Our target is a 14 kDa phosphohistidine phosphatase from Lophotrochozoa, and our binder is a nanobody, numbered sequentially along its chain. Every structure and binding effect we will see is computed, with none measured.

The target sequence: MAVHTVASCQAVVTETMPGKTAPVNPKLAQVPTVQIDASGTFKYILCKIYEGNNTSDYKYIVRGTADANFHADIYDYLDANLEAEGISCECVGGGKITHDPENKSITIFGKSQAYGPANHATTAGLLEEHFSDYTSITWSD

The starting nanobody: QVQLQESGGGLVQPGGSLRLSCAASGSTFGITAMGWYRQPPGKQREWVATIFNGGSTFYADSVKGRFAISRDNAKNTVYLQMNDLKPEDTAVYYCNAGKGKTLSWGQGTQVTVSS

Structure prediction before any mutation:
Amino acid sequence: MAVHTVASCQAVVTETMPGKTAPVNPKLAQVPTVQIDASGTFKYILCKIYEGNNTSDYKYIVRGTADANFHADIYDYLDANLEAEGISCECVGGGKITHDPENKSITIFGKSQAYGPANHATTAGLLEEHFSDYTSITWSD
Amino acid sequence: QVQLQESGGGLVQPGGSLRLSCAASGSTFGITAMGWYRQPPGKQREWVATIFNGGSTFYADSVKGRFAISRDNAKNTVYLQMNDLKPEDTAVYYCNAGKGKTLSWGQGTQVTVSS
């Protein structure tokens, strides 16, 4: 299993996110990109969101909490709320995050039993942007 | 079937406080998360805060540090404590609850922040 740095993630994220710098739909822009527990080790999902069937204009989002028994519990509440606003939500995998705010570090690993592994490099890029003062954001396949 | 009833809205001056309540009744077993949303005049509804059944909380940036979501399991009630209220917090506030893939909504309670 390889451990990767944010630099590797940035290259991958740049190639895979053509619409992420300027979303066309303000509904997508208003959806928080990152919502994870402030500390600890917990399940997370990576989701692609878009309006209706317009899959060419999309945004990745990260959701993680220790208070969900399964990755599907996180997804179901998220999807239901987004659907109420006309936003489609596709879970593209999951895993776990260890969030250590005292050392300003995050480690991303593992997979969802239900959804398989997320592209952790994509998740790391989103977390680096959100936690711009963090010194270590790493992942393993 | 989950029924939700919000209360505690009203008129308040800038800098003031209000506490909203959302009482859940009916088939409440299996609720995994509850949240608060608001619809400002002439705008789309927007997310405010979420609480998961185990106590984890999340907040929109615009309310972080001013609002607190909490739950009283004995009363099946979720609260939104709103402090340091601003005119831009004026909205109809809605509570929701997730149970499996089903989302239930309350009818809303008006909060008006005006001098």

The nanobody sits across two neighbouring patches. On the target's helical patch, binder Ala33, Gly35, Thr50, Asn96 and Leu103 surround Tyr77, while binder Tyr37 and Asn96 hydrogen-bond to Asn81. Binder Arg45 and Lys101 form salt bridges with target Glu85 and Asp76, respectively. On the other patch, made of strands and loops, CDR2 meets target Gln35, Ile36, Asp37, Thr65 and Asp67, with framework Trp47 alongside.

Each candidate carries replacements in the nanobody and is compared with the parent, the best design so far.

## Positions 33 and 103

Ala33 to Ser in CDR1, with Leu103 to Lys in CDR3, is far less likely to bind, by the model. Both original residues touch target Tyr77, and the leucine also covers Ala80 and Asn81. The candidate has no reliable pose. Adding polarity to these nonpolar contacts may be costly, but we cannot separate the replacements.

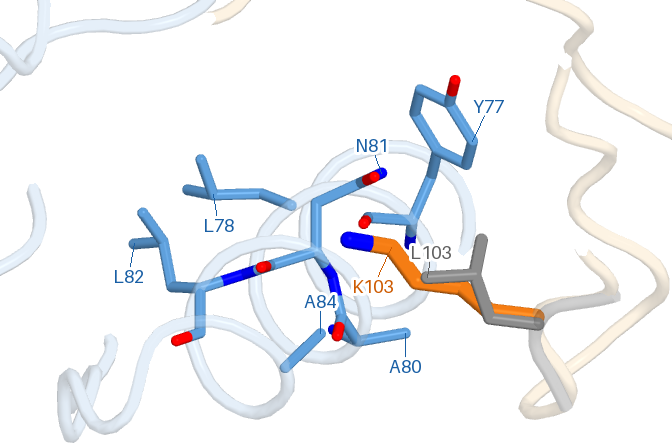
Leu103 to Lys, laid onto the parent's pose near target Tyr77, Ala80 and Asn81, with the old side chain gray, the new one orange and target residues blue. Throughout, dashed lines are the polar contacts of just the one model drawn; the description keeps to bonds found in a majority of the models.

## Position 101

With Lys101 to His in CDR3, predicted affinity decreases. Histidine still touches and hydrogen-bonds to target Asp76, but the salt bridge is gone. A mostly neutral ring is probably a poorer partner for this carboxylate than a charged lysine.

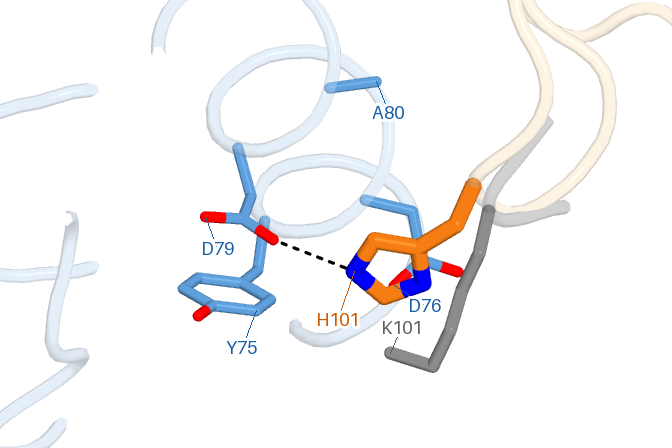
Lys101 to His beside target Asp76.

## Position 58

Phe58 to Tyr in CDR2 makes the modelled interaction much weaker. The phenylalanine lies against target Gln35, Ile36, Asp37 and Thr65. Tyrosine gains hydrogen bonds to Asp37, Thr65 and the Gly64 backbone, but stops packing against Gln35 and Asp37, and binder Ser56 loses its bond to Asp37. Accommodating the hydroxyl seems to cost more than it returns.

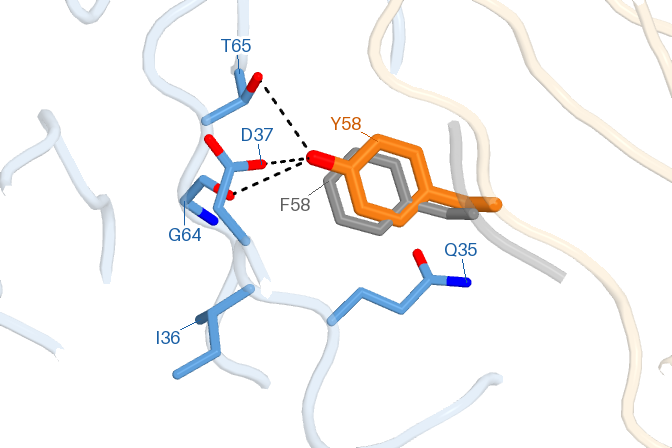
Phe58 to Tyr among target Gln35, Ile36, Asp37, Gly64 and Thr65.

## Position 35

Gly35 to Asn in CDR1 is predicted to bind far more weakly. Glycine bonds to target Tyr77 through its backbone, whereas asparagine reaches both Tyr77 and Asn81. Meanwhile, binder Asn96 and Leu103 lose their contacts with Tyr77, suggesting that the added side chain crowds a close fit.

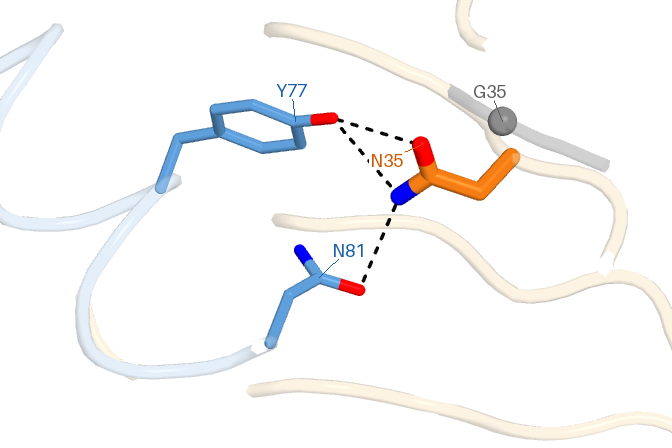
Gly35 to Asn near target Tyr77 and Asn81.

## Position 96

When we take Asn96 to Pro, at the base of CDR3, the modelled interface deteriorates sharply. No convincing pose emerges. Proline cannot reproduce the hydrogen bonds to target Tyr77 and Asn81, and may also distort the backbone.

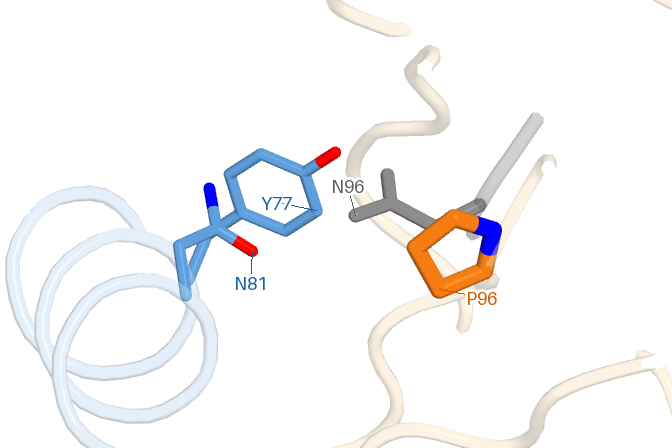
Asn96 to Pro near target Tyr77 and Asn81.

## Positions 56 and 98

Ser56 to Gln in CDR2, together with Gly98 to Asn in CDR3, greatly decreases predicted affinity. The serine hydrogen-bonds to target Asp37, Thr65 and Asp67, while the glycine only grazes Tyr77. Either larger residue might be hard to fit, but with the pose uncertain we cannot say which.

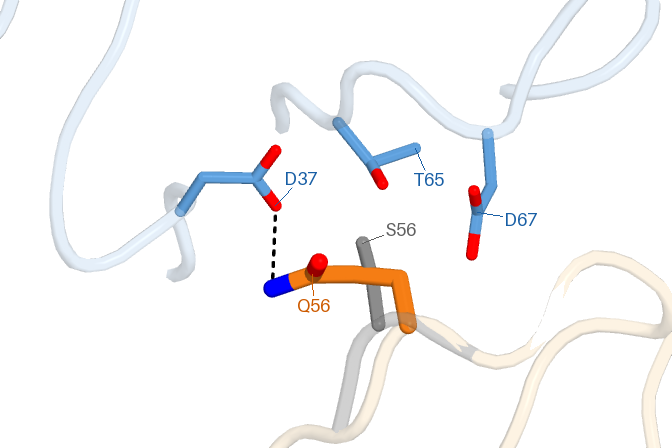
Ser56 to Gln near target Asp37, Thr65 and Asp67.

## Position 58 again

Phe58 to Val leaves the nanobody much less likely to bind, by the model, and without a dependable pose. Valine is hydrophobic but probably too short to cover target Gln35, Ile36 and their neighbours. Taken with tyrosine, this suggests a preference for a broad ring without a polar tip.

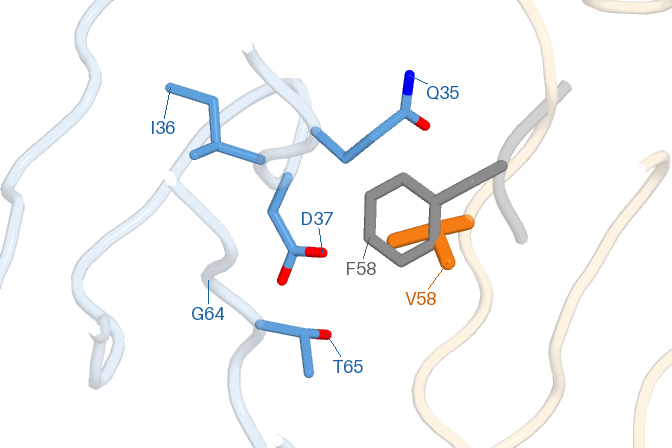
Phe58 to Val near target Gln35, Ile36 and Thr65.

## Positions 33 and 103 again

For Ala33 to Pro with Leu103 to Thr, the modelled interaction gets far weaker. The model cannot place this candidate with confidence. Threonine offers less nonpolar surface to target Tyr77, Ala80 and Asn81, and proline constrains CDR1, so either could contribute.

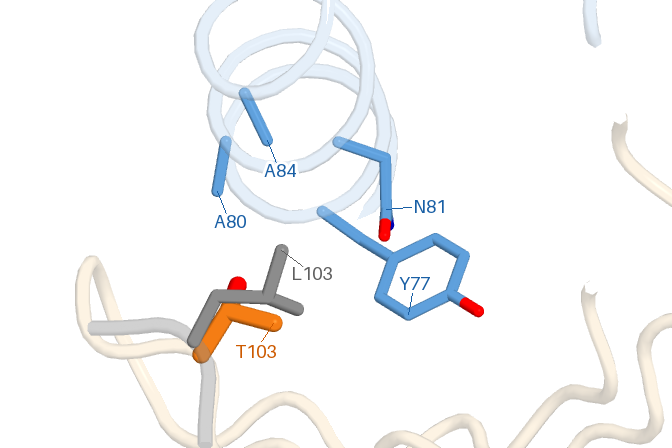
Leu103 to Thr near target Tyr77, Ala80 and Asn81.

## Positions 33 and 56

Ala33 to Pro with Ser56 to Thr leaves predicted affinity about the same. Proline still rests on target Tyr77. Threonine keeps the bonds to target Asp67, though not to Asp37 or Thr65, and binder Phe52 and Gly54 also reach Asp67. Since proline can fit here, suspicion in the previous candidate shifts toward Thr103. We still keep the starting design as the parent.

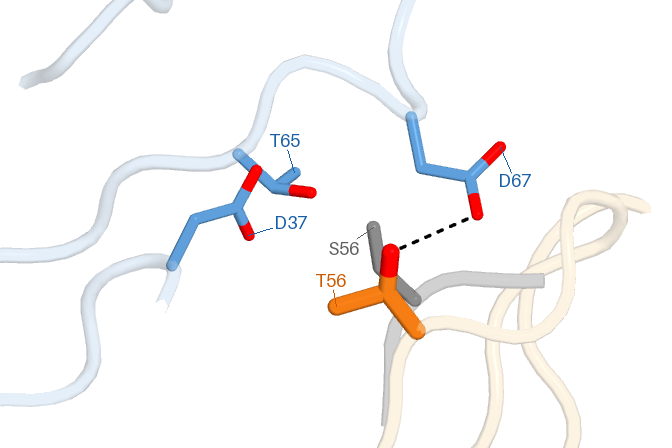
Ser56 to Thr beside target Asp37, Thr65 and Asp67.

## Position 103

Leu103 to Pro, on its own, is predicted to bind much more weakly. The leucine's cover over target Tyr77, Ala80 and Asn81 is removed, and no trustworthy pose remains. Every candidate lacking this leucine has fared badly, consistent with a need for its nonpolar reach, although proline may also bend CDR3.

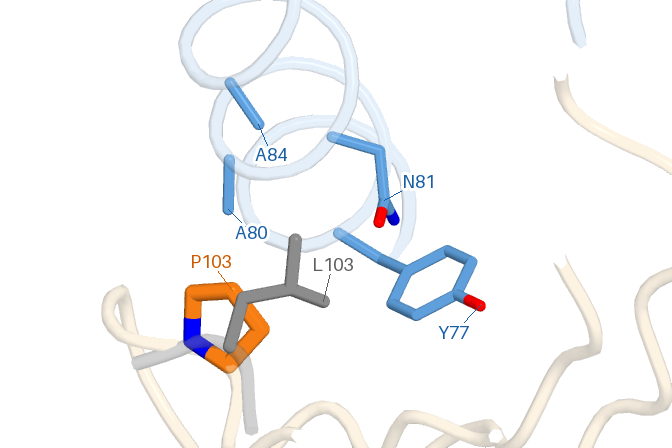
Leu103 to Pro near target Tyr77, Ala80 and Asn81.

## Position 56

With Ser56 to Thr alone, predicted affinity increases. Threonine again gives up the bonds to target Asp37 and Thr65 while holding Asp67, and binder Phe52 gains contact with Asp67. The extra methyl may help settle CDR2 there. Pro33 apparently cancelled this benefit earlier. The Thr56 candidate becomes the parent.

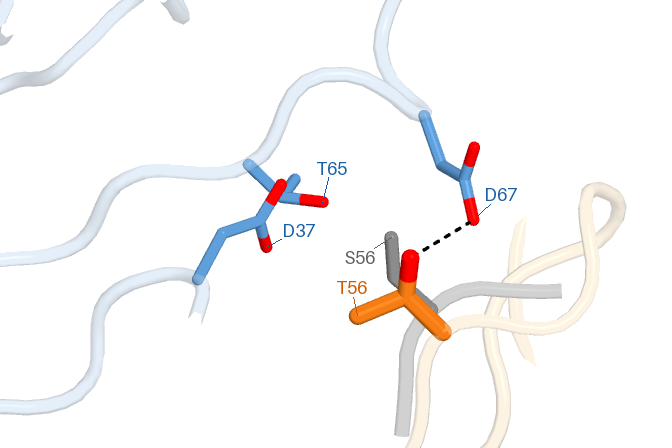
Ser56 to Thr, as a single replacement, beside target Asp37, Thr65 and Asp67.

## Positions 32 and 52

Thr32 to Leu in CDR1, with Phe52 to Met in CDR2, improves the modelled interface. Thr32 has no lasting contact, whereas leucine reaches target Asp67 and Tyr77, linking the two patches. Methionine keeps contact with target Thr65 but leaves Asp67. Binder Thr56 gains a bond to target Asp37, while binder Gly35 and Gly55 lose their backbone bonds. The leucine's packing is a plausible explanation, but neither replacement is tested alone. We carry both forward.

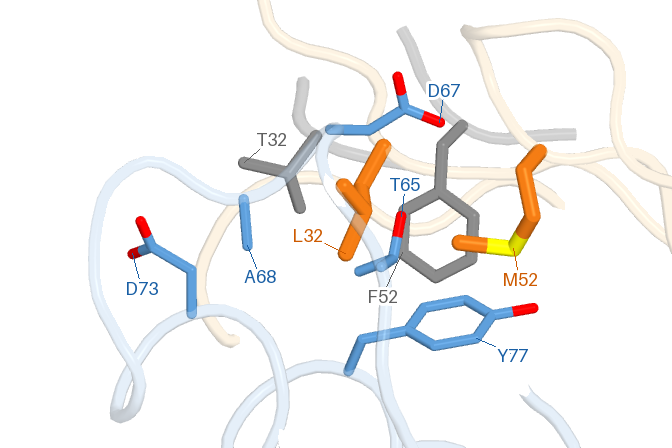
Thr32 to Leu and Phe52 to Met near target Thr65, Asp67 and Tyr77.

## Positions 32 and 58

Taking Leu32 back to Thr, along with Phe58 to Tyr, makes binding far less likely, by the model. Position 32 lets go of target Asp67 and Tyr77. Tyrosine bonds to target Asp37 and the Gly64 backbone but loses Ile36, and binder Thr56 again lacks its Asp37 bond. Because Tyr58 was already costly alone, this tells us little about Leu32's worth.

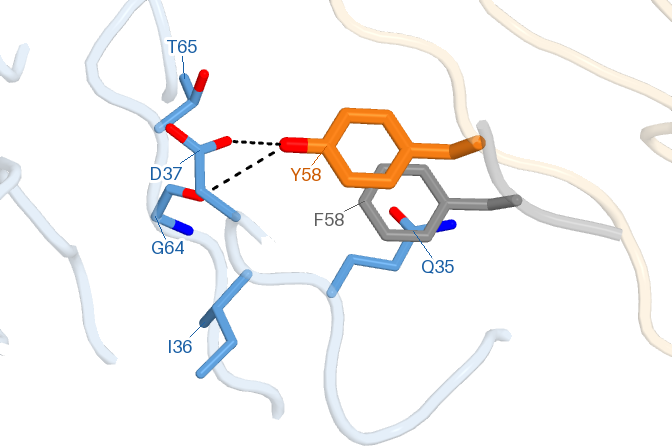
Phe58 to Tyr near target Gln35, Ile36, Asp37 and Gly64.

## Position 102

After Thr102 to Ile in CDR3, the modelled interaction is essentially unchanged. Neither residue keeps contact with the target, so the added hydrophobic surface presumably has nothing to cover. The parent stays.

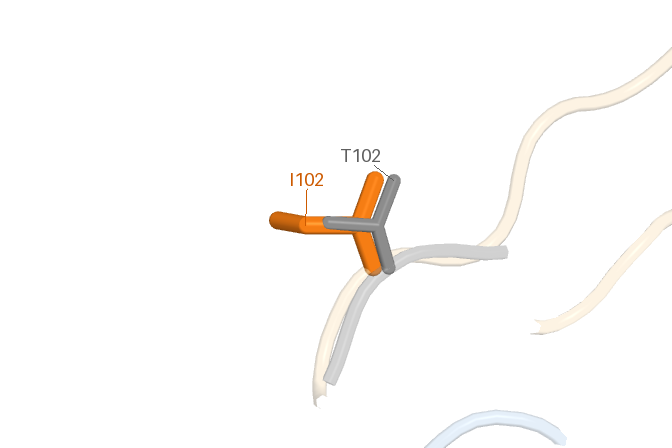
Thr102 to Ile, with no target residue close enough to draw.

## Position 100

Gly100 to Ser in CDR3 is predicted to bind more weakly. Both residues merely brush target Asp76 and Tyr77, so contacts do not explain the loss. The loop may need glycine's backbone freedom.

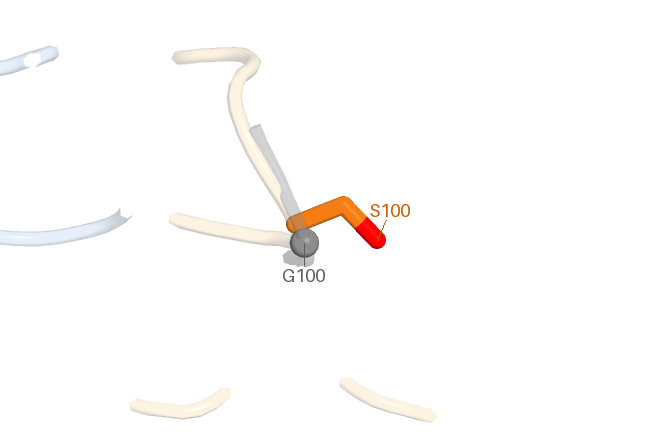
Gly100 to Ser, with no target residue near enough to show.

## Position 29

With Phe29 to Ser in CDR1, the modelled interaction gets stronger. Neither side chain touches the target consistently, so any explanation is indirect, perhaps a change in how the loop presents Leu32. We keep this replacement.

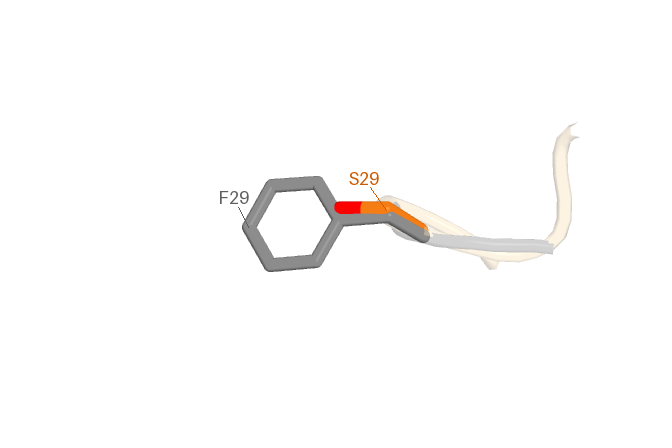
Phe29 to Ser, with no target residue close enough to appear.

## The design and its target

This last candidate is the overall best, combining Phe29 to Ser, Thr32 to Leu, Phe52 to Met and Ser56 to Thr. It has a confidently modelled interface and is predicted to bind far more tightly than the start.

Its sequence: QVQLQESGGGLVQPGGSLRLSCAASGSTSGILAMGWYRQPPGKQREWVATIMNGGTTFYADSVKGRFAISRDNAKNTVYLQMNDLKPEDTAVYYCNAGKGKTLSWGQGTQVTVSS

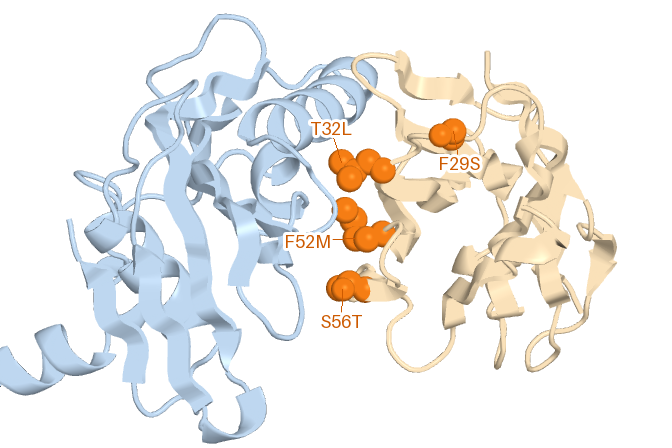
The final complex, with the target pale blue, the binder pale orange and side chains that differ from the start as orange spheres.

So what does this target want? On its helical patch, the predictions favor nonpolar contact: binder Leu32 and Ala33 against Tyr77, and Leu103 over Ala80 and Asn81. They favor glycine at binder position 35, Asn96 bonding to target Asn81, and lysine at 101 near target Asp76, although that salt bridge ends as a simple contact. Binder Tyr37 and Arg45 keep their polar links to target Asn81 and Glu85, but are never varied.

On the other patch, the predictions favor binder Phe58 against target Gln35 and Ile36, with Met52, introduced alongside Leu32, on target Thr65. They prefer threonine at binder position 56, even though Asn53 and Gly54 finally make CDR2's contacts with target Asp67. Away from direct contact, they favor binder Ser29 and Gly100.

They disfavor proline at binder positions 96 and 103, a smaller or hydroxyl-bearing side chain at 58, and extra hydrogen bonds that come at the expense of existing packing.